Side-chain swaps in a minibinder against ribosomal protein uL30

The target was large ribosomal subunit protein uL30, with this sequence: MWAVIRLRGNVNVRKEIKDTLEMLHLKRKFSCVLLPENDSYKGMLRKVKDYVTWGEVNEDILKKLFEKRGRIGRKRLSDNLDLIGVKSVDEVIKRFQNGEKLKDIGLRPFFGLTPPSKGFKKSIIRHYPKGELGYRGEKINELLERMI

The starting binder had 94 residues: PSQEYYDEMMYSNLIEFIANSPQGKQMLGDLYNAVGAKSEEERDKAMDEMEKQARKELKKYRKKNKKKKSLSNDEKMEIALKAKKKAIKKLKSQ

Structure prediction before any mutation:
Amino acid sequence: MWAVIRLRGNVNVRKEIKDTLEMLHLKRKFSCVLLPENDSYKGMLRKVKDYVTWGEVNEDILKKLFEKRGRIGRKRLSDNLDLIGVKSVDEVIKRFQNGEKLKDIGLRPFFGLTPPSKGFKKSIIRHYPKGELGYRGEKINELLERMI
Amino acid sequence: PSQEYYDEMMYSNLIEFIANSPQGKQMLGDLYNAVGAKSEEERDKAMDEMEKQARKELKKYRKKNKKKKSLSNDEKMEIALKAKKKAIKKLKSQ
Repeated sequence: MWAVIRLRGNVNVRKEIKDTLEMLHLKRKFSCVLLPENDSYKGMLRKVKDYVTWGEVNEDILKKLFEKRGRIGRKRLSDNLDLIGVKSVDEVIKRFQNGEKLKDIGLRPFFGLTPPSKGFKKSIIRHYPKGELGYRGEKINELLERMI
Repeated sequence: PSQEYYDEMMYSNLIEFIANSPQGKQMLGDLYNAVGAKSEEERDKAMDEMEKQARKELKKYRKKNKKKKSLSNDEKMEIALKAKKKAIKKLKSQ
């Protein structure tokens, strides 16, 4: 499963790129989405590689993401479990991992993150490893830890 | 939100202005011409120095403006012009 984070904003973004980001639910800077690892999404990520960073999210970070940044409308998932009839955040994660869409569970299809604590360590214009953009593999978990 | 949140948000927005706005692109062109950066590698190095100087100049600005939560385009231009001047000086001294 890929976590994808939008790192660049809307200044002079080509229409094709903007449309692809919107289809991914990456409308705002520092939005994050979770994608299945397939060739269709790989093609979309290559198209927007200058605007996002992504990699394979682990179980620990996935739990933190849902607990801290999961939303039902404007409300926090962790504080409003009763609104979707679940007993825990772990139940939501299991349903999602079993192929249920976040929208159908009752969540927003994206997560709003903050800028990374202690700041960006690399160029926000260049690609990994010289910059923050593009595919970073398992290193996405280190970045997510600082942005959740 | 913390001071660190606003600092990083402003930095990200400043770099976006430099990289993507018409005014920012003009300043980058002026930078590349001033230091004779013609190859992709030379331009990447010049932009790396510009990013470094932009963070330094933003930090100076923030020490004097601790309560600010965002930068206007005029403020981004002022900070970016100082960063460009410093980047040119640094690159020419190499």

The site was mostly loops. One side held target Arg8, Gly9, Val11 and Asn12, along with Lys29 and the strand residue Phe30. The other ran from Thr114 to Arg126, mixing nonpolar side chains with more basic ones. The binder laid helix 1 across both sides, while helix 3 met target Ser123, Ile125 and Arg126. All structures, and every judgment of whether a swap strengthened, weakened or maintained binding, were computed rather than measured.

The first design changed binder glutamate 8 to arginine and was much less likely to bind, by the model. From helix 1, the glutamate had rested against target Pro115 and Gly119 and hydrogen-bonded to the Phe120 backbone. With arginine, the binder could not be placed reliably. A long, positive side chain may have been a poor match for a loop already carrying target Lys118.

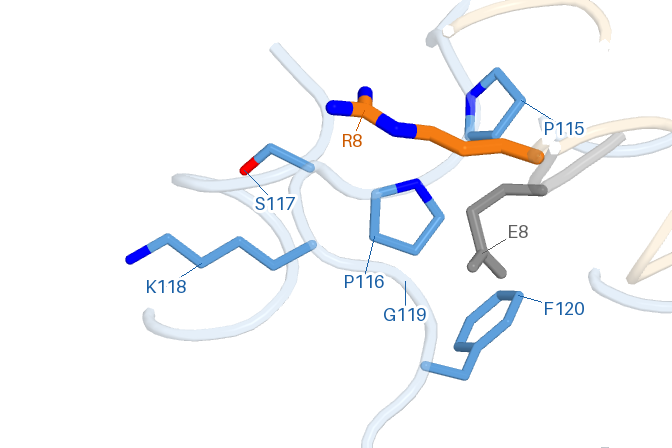
Binder glutamate 8 to arginine, with the old side chain in gray, the new one in orange and target Pro115 through Phe120 in blue. In every panel, a dashed line is a polar contact in that particular model; only those that persist from model to model count as bonds in the text.

Swapping asparagine 20 to serine, also in helix 1, was predicted to be very helpful. Both residues hydrogen-bonded to target Arg8, lay against Val11 and made a backbone hydrogen bond to Asn12, so the contacts did not explain the gain. Perhaps the smaller serine made the same interactions with less strain. This design became the parent sequence, on which further swaps were made and judged.

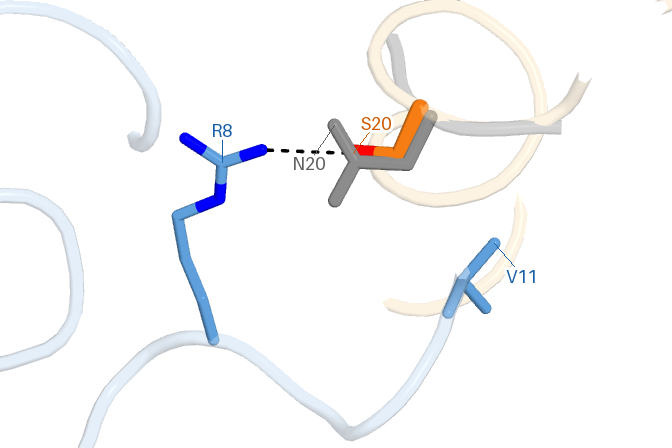
Binder asparagine 20 to serine, beside target Arg8 and Val11.

Tyrosine 5 to histidine, together with glutamate 8 to alanine, made modelled binding far less likely. The tyrosine had covered target Thr114 and Pro115, which histidine only grazed. Alanine likewise just brushed the loop, giving up the glutamate's packing and hydrogen bond at target Phe120. Both swaps removed bulk from a surface that seemed to need covering, but their effects could not be separated.

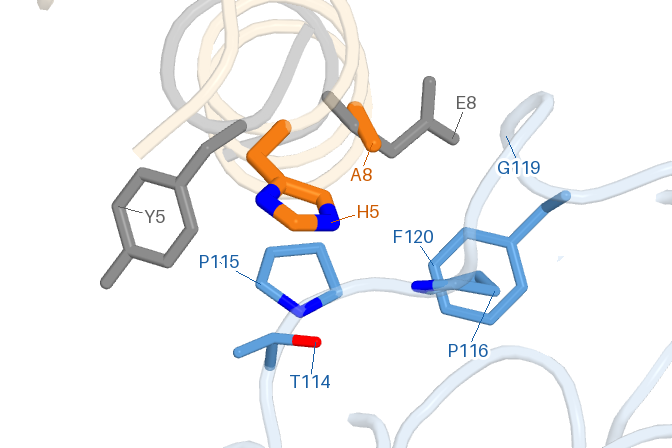
Binder tyrosine 5 to histidine and glutamate 8 to alanine, near target Thr114, Pro115, Gly119 and Phe120.

The model rated methionine 9 to glutamine as harmful. Glutamine still reached from helix 1 to target Phe30 and Pro115, but a polar amide probably suited those rings less well than methionine's greasy side chain. Next door, binder Glu8 also lost its hold on target Phe120.

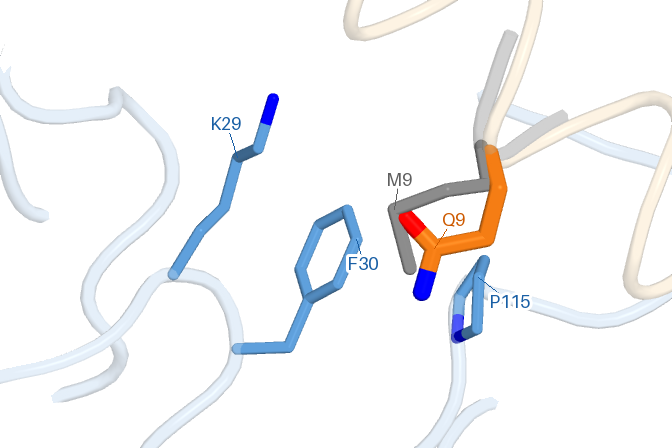
Binder methionine 9 to glutamine, with target Lys29, Phe30 and Pro115.

In the loop after helix 1, serine 21 to valine was predicted to be harmful. Serine had skimmed target Val11, and valine made only glancing contact with Val11 and Asn12. Elsewhere, binder Glu16 rearranged against target Arg8 and Gly9, and binder Glu51 stopped packing against target Ile125. These mixed changes offered no clear cause.

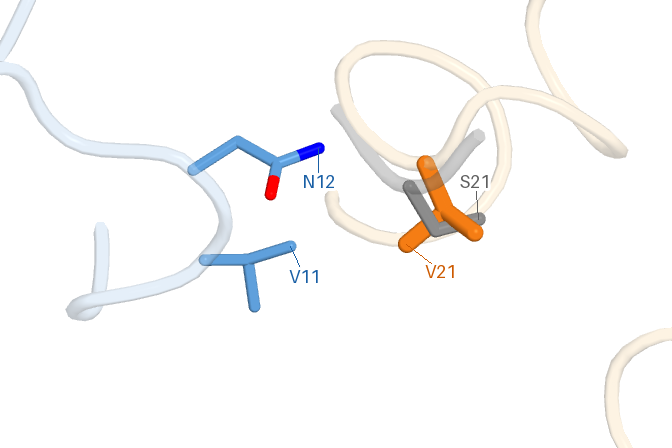
Binder serine 21 to valine, next to target Val11 and Asn12.

With glutamate 16 changed to isoleucine, the design was much less likely to bind in the model. This helix 1 glutamate had formed a salt bridge with target Arg8 and leaned on Gly9 and Val11. No dependable complex emerged with isoleucine, plausibly because a hydrocarbon left that arginine without its charged partner.

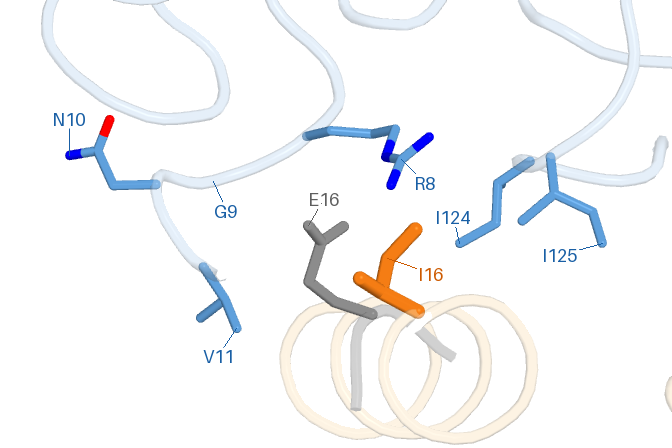
Binder glutamate 16 to isoleucine, among target Arg8, Gly9, Val11, Ile124 and Ile125.

Serine 12 to phenylalanine and aspartate 48 to glutamate were jointly predicted to be very harmful. Binder position 12 traded its hydrogen bond to target Lys29 for packing against Phe30, Phe120 and Ile124, while binder Glu8 lost contact with target Phe120. On helix 3, Glu48 kept the salt bridge to target Arg126 but not the packing. The new ring may have crowded its neighbours despite finding nonpolar partners, though neither swap was tested alone.

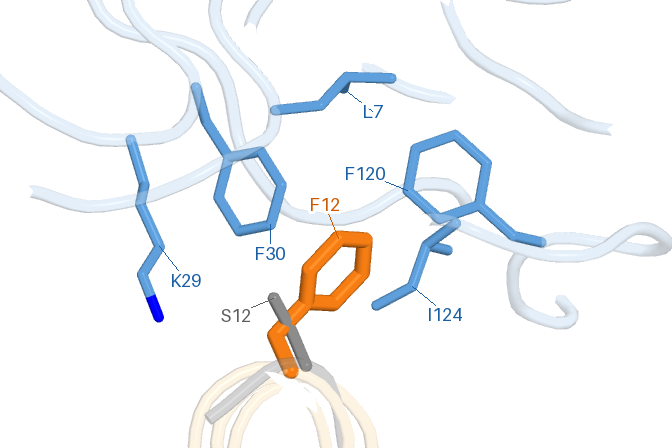
Binder serine 12 to phenylalanine, with target Lys29, Phe30, Phe120 and Ile124.

Another design combined lysine 25 to serine with glutamate 51 to serine, and its computed chance of binding fell sharply. Neither serine kept a lasting contact with the target. The lysine, on helix 2, had only brushed target Asn12, whereas the glutamate, on helix 3, had hydrogen-bonded to Ser123 and lain against it and Ile125. That made position 51 the likelier cause, without proving it. Binder Glu8 also came away from target Phe120.

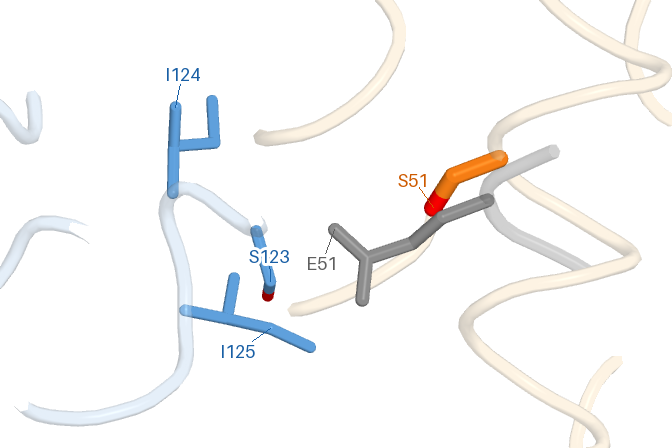
Binder glutamate 51 to serine, facing target Ser123, Ile124 and Ile125.

Glutamate 16 to leucine with glutamate 51 to aspartate was predicted to do great harm. The model found no convincing placement, so there were no new contacts to read. Leucine could not replace the salt bridge to target Arg8, and aspartate may have been too short to reach target Ser123.

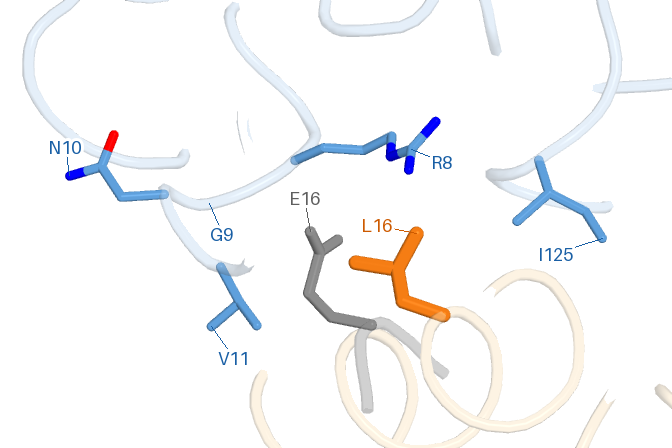
Binder glutamate 16 to leucine, near target Arg8, Gly9, Val11 and Ile125.

Changing asparagine 13 to aspartate and glutamate 16 to aspartate made the design more likely to bind, by the model. At binder position 13, a hydrogen bond to target Lys29 became a salt bridge. Binder Asp16 bridged to both target Arg8 and Lys29, hydrogen-bonded to the Gly9 backbone and stayed against Val11. Binder Tyr11 and Ile15 gained packing on target Ile124 and Ile125, respectively, and binder Glu51 bonded to the target Ile124 backbone. Together, the short acids seemed to match the basic patch and let the helix settle more snugly. This became the parent sequence, with Ser20 retained.

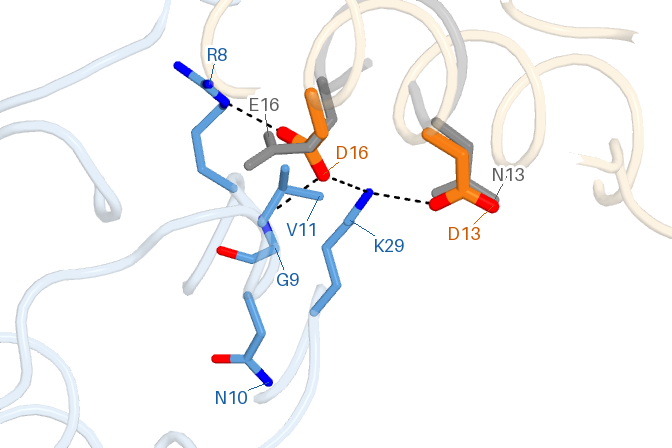
Binder asparagine 13 to aspartate and glutamate 16 to aspartate, with target Arg8, Gly9, Val11 and Lys29.

Methionine 9 to glutamate, paired with aspartate 13 to glutamine, was predicted to be harmful. Glutamate hardly met target Phe30 and Pro115, and glutamine reduced the salt bridge with target Lys29 to a faint touch. Placing a charge by the nonpolar patch and removing one by the lysine could each have contributed.

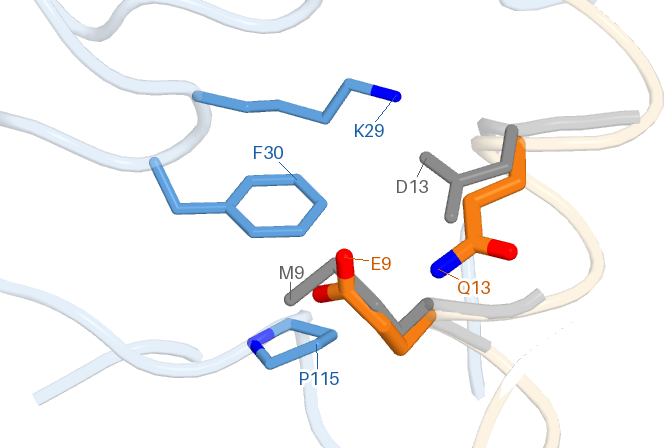
Binder methionine 9 to glutamate and aspartate 13 to glutamine, beside target Lys29, Phe30 and Pro115.

Glutamate 8 to isoleucine was predicted to be harmless, though no improvement, and was not kept. Isoleucine gave up the hydrogen bond to the target Phe120 backbone but still covered Pro115, Gly119 and Phe120, and added Pro116. Binder Tyr5 meanwhile slipped off target Thr114. Set beside the arginine and alanine designs, this suggested that sufficient packing, without a positive charge, could stand in for the hydrogen bond.

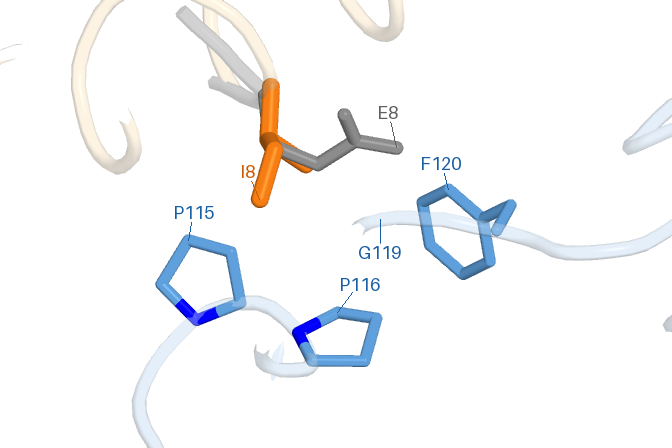
Binder glutamate 8 to isoleucine, with target Pro115, Pro116, Gly119 and Phe120.

A design carrying serine 12 to glutamate and aspartate 48 to arginine was far less likely to bind, according to the model. Binder Glu12 made a backbone hydrogen bond to target Lys29 and pressed against Phe30 and Phe120. As with phenylalanine there, binder Glu8 lost target Phe120, again suggesting limited room. Binder Arg48 lost the aspartate's salt bridge and packing with target Arg126, as might be expected of like charges. Either swap could have been responsible.

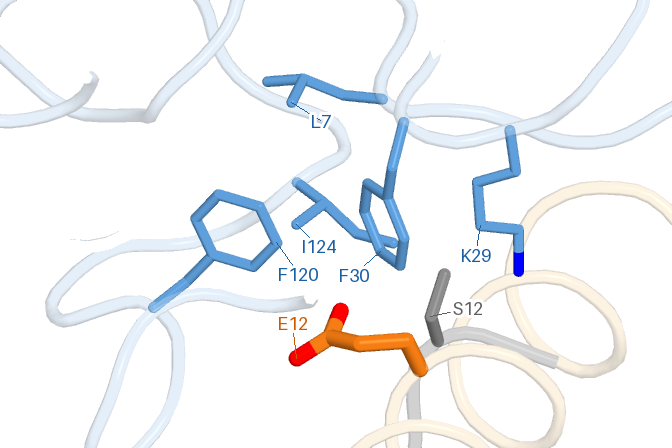
Binder serine 12 to glutamate, among target Lys29, Phe30, Phe120 and Ile124.

The model judged isoleucine 15 to tyrosine plus aspartate 16 to glutamine very harmful. The isoleucine had nestled against target Ile124 and Ile125, and the aspartate had paired with target Arg8 and Lys29. The new binder had no trustworthy bound arrangement, leaving both excess bulk and lost charge as possible reasons.

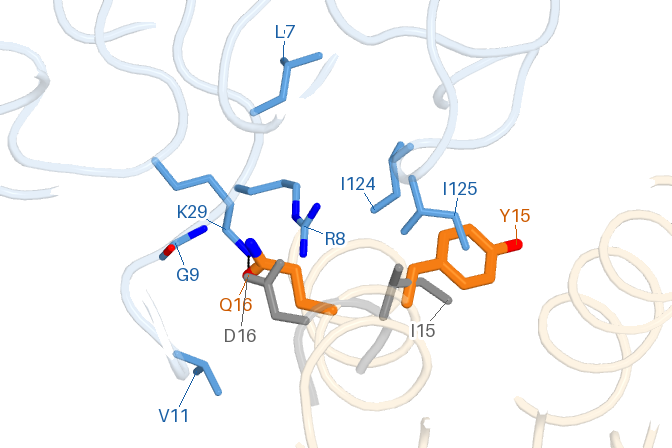
Binder isoleucine 15 to tyrosine and aspartate 16 to glutamine, near target Arg8, Lys29, Ile124 and Ile125.

Near the start of helix 1, glutamate 4 to leucine made predicted binding less likely. Leucine still lay against target Ser117 but could not make the glutamate's hydrogen bond to the Lys118 backbone. Binder Glu8 also let go of target Phe120, so the missing bond may have helped align helix and loop.

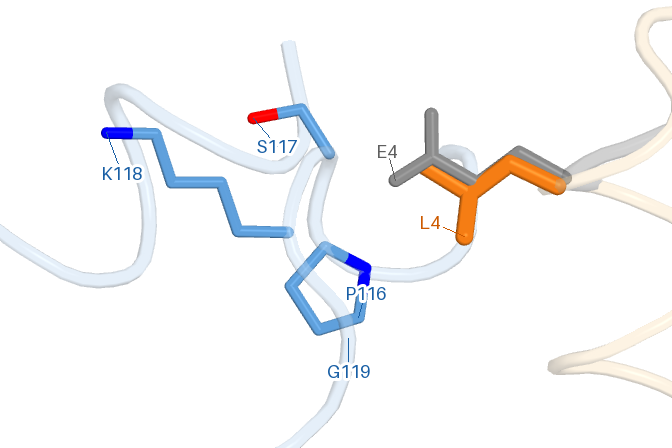
Binder glutamate 4 to leucine, alongside target Pro116 through Gly119.

On helix 3, methionine 47 to serine left the design about as likely to bind, by the model. Methionine had rested on target Ile125, while serine made no persistent contact. That packing seemed dispensable, perhaps because binder Ile15, Ala19 and Glu51 also covered the same residue. The parent sequence kept its methionine.

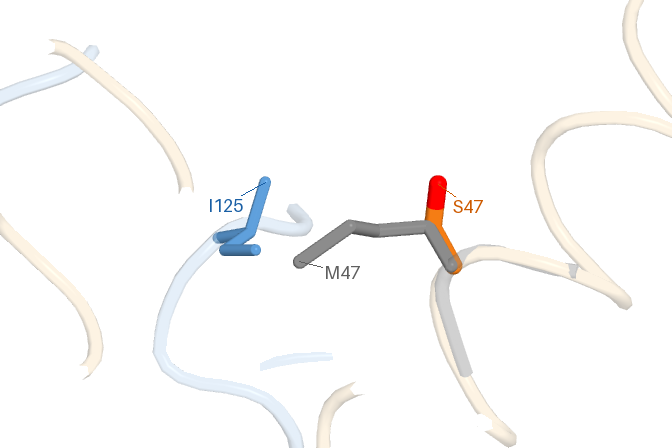
Binder methionine 47 to serine, next to target Ile125.

The best design overall carried asparagine 20 to serine, asparagine 13 to aspartate and glutamate 16 to aspartate. By the model, it was much more likely to bind than the starting binder, and its interface was predicted with confidence.

Its sequence was: PSQEYYDEMMYSDLIDFIASSPQGKQMLGDLYNAVGAKSEEERDKAMDEMEKQARKELKKYRKKNKKKKSLSNDEKMEIALKAKKKAIKKLKSQ

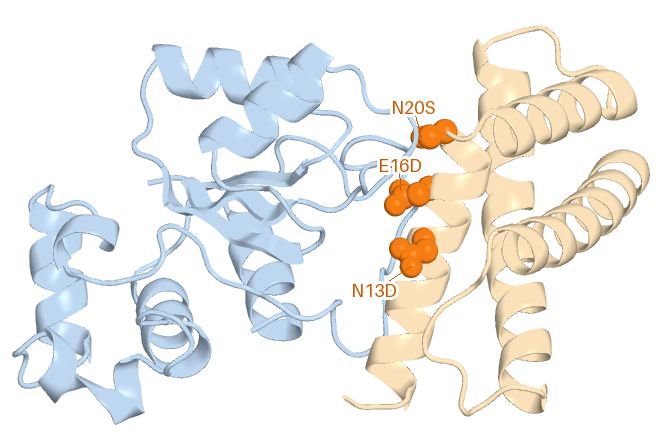
The whole final complex, with the target in pale blue, the binder in pale orange and side chains that differ from the start as orange spheres.

Against this target, the predictions favored an interface carried mainly by helix 1. They preferred aspartates at binder positions 13 and 16, tested as a pair, facing the basic patch of target Arg8 and Lys29, with small hydrogen-bonding serines at binder positions 12 and 20. Binder Tyr5 and Met9 supplied packing around target Pro115, and binder Ile15 fitted against target Ile124 and Ile125. Binder position 4 did better with glutamate bonding to the target backbone, while position 8 accepted glutamate or isoleucine, both of which reached target Phe120. On helix 3, the favored designs kept Asp48 opposite target Arg126 and Glu51 opposite target Ser123, whereas binder Met47 was replaceable. The predictions argued against arginine at binder position 8, polar residues at 9 and valine at 21. Every design lacking an acid at 16 fared much worse, as did the combined swaps that put a large side chain at 12 or a positive charge at 48.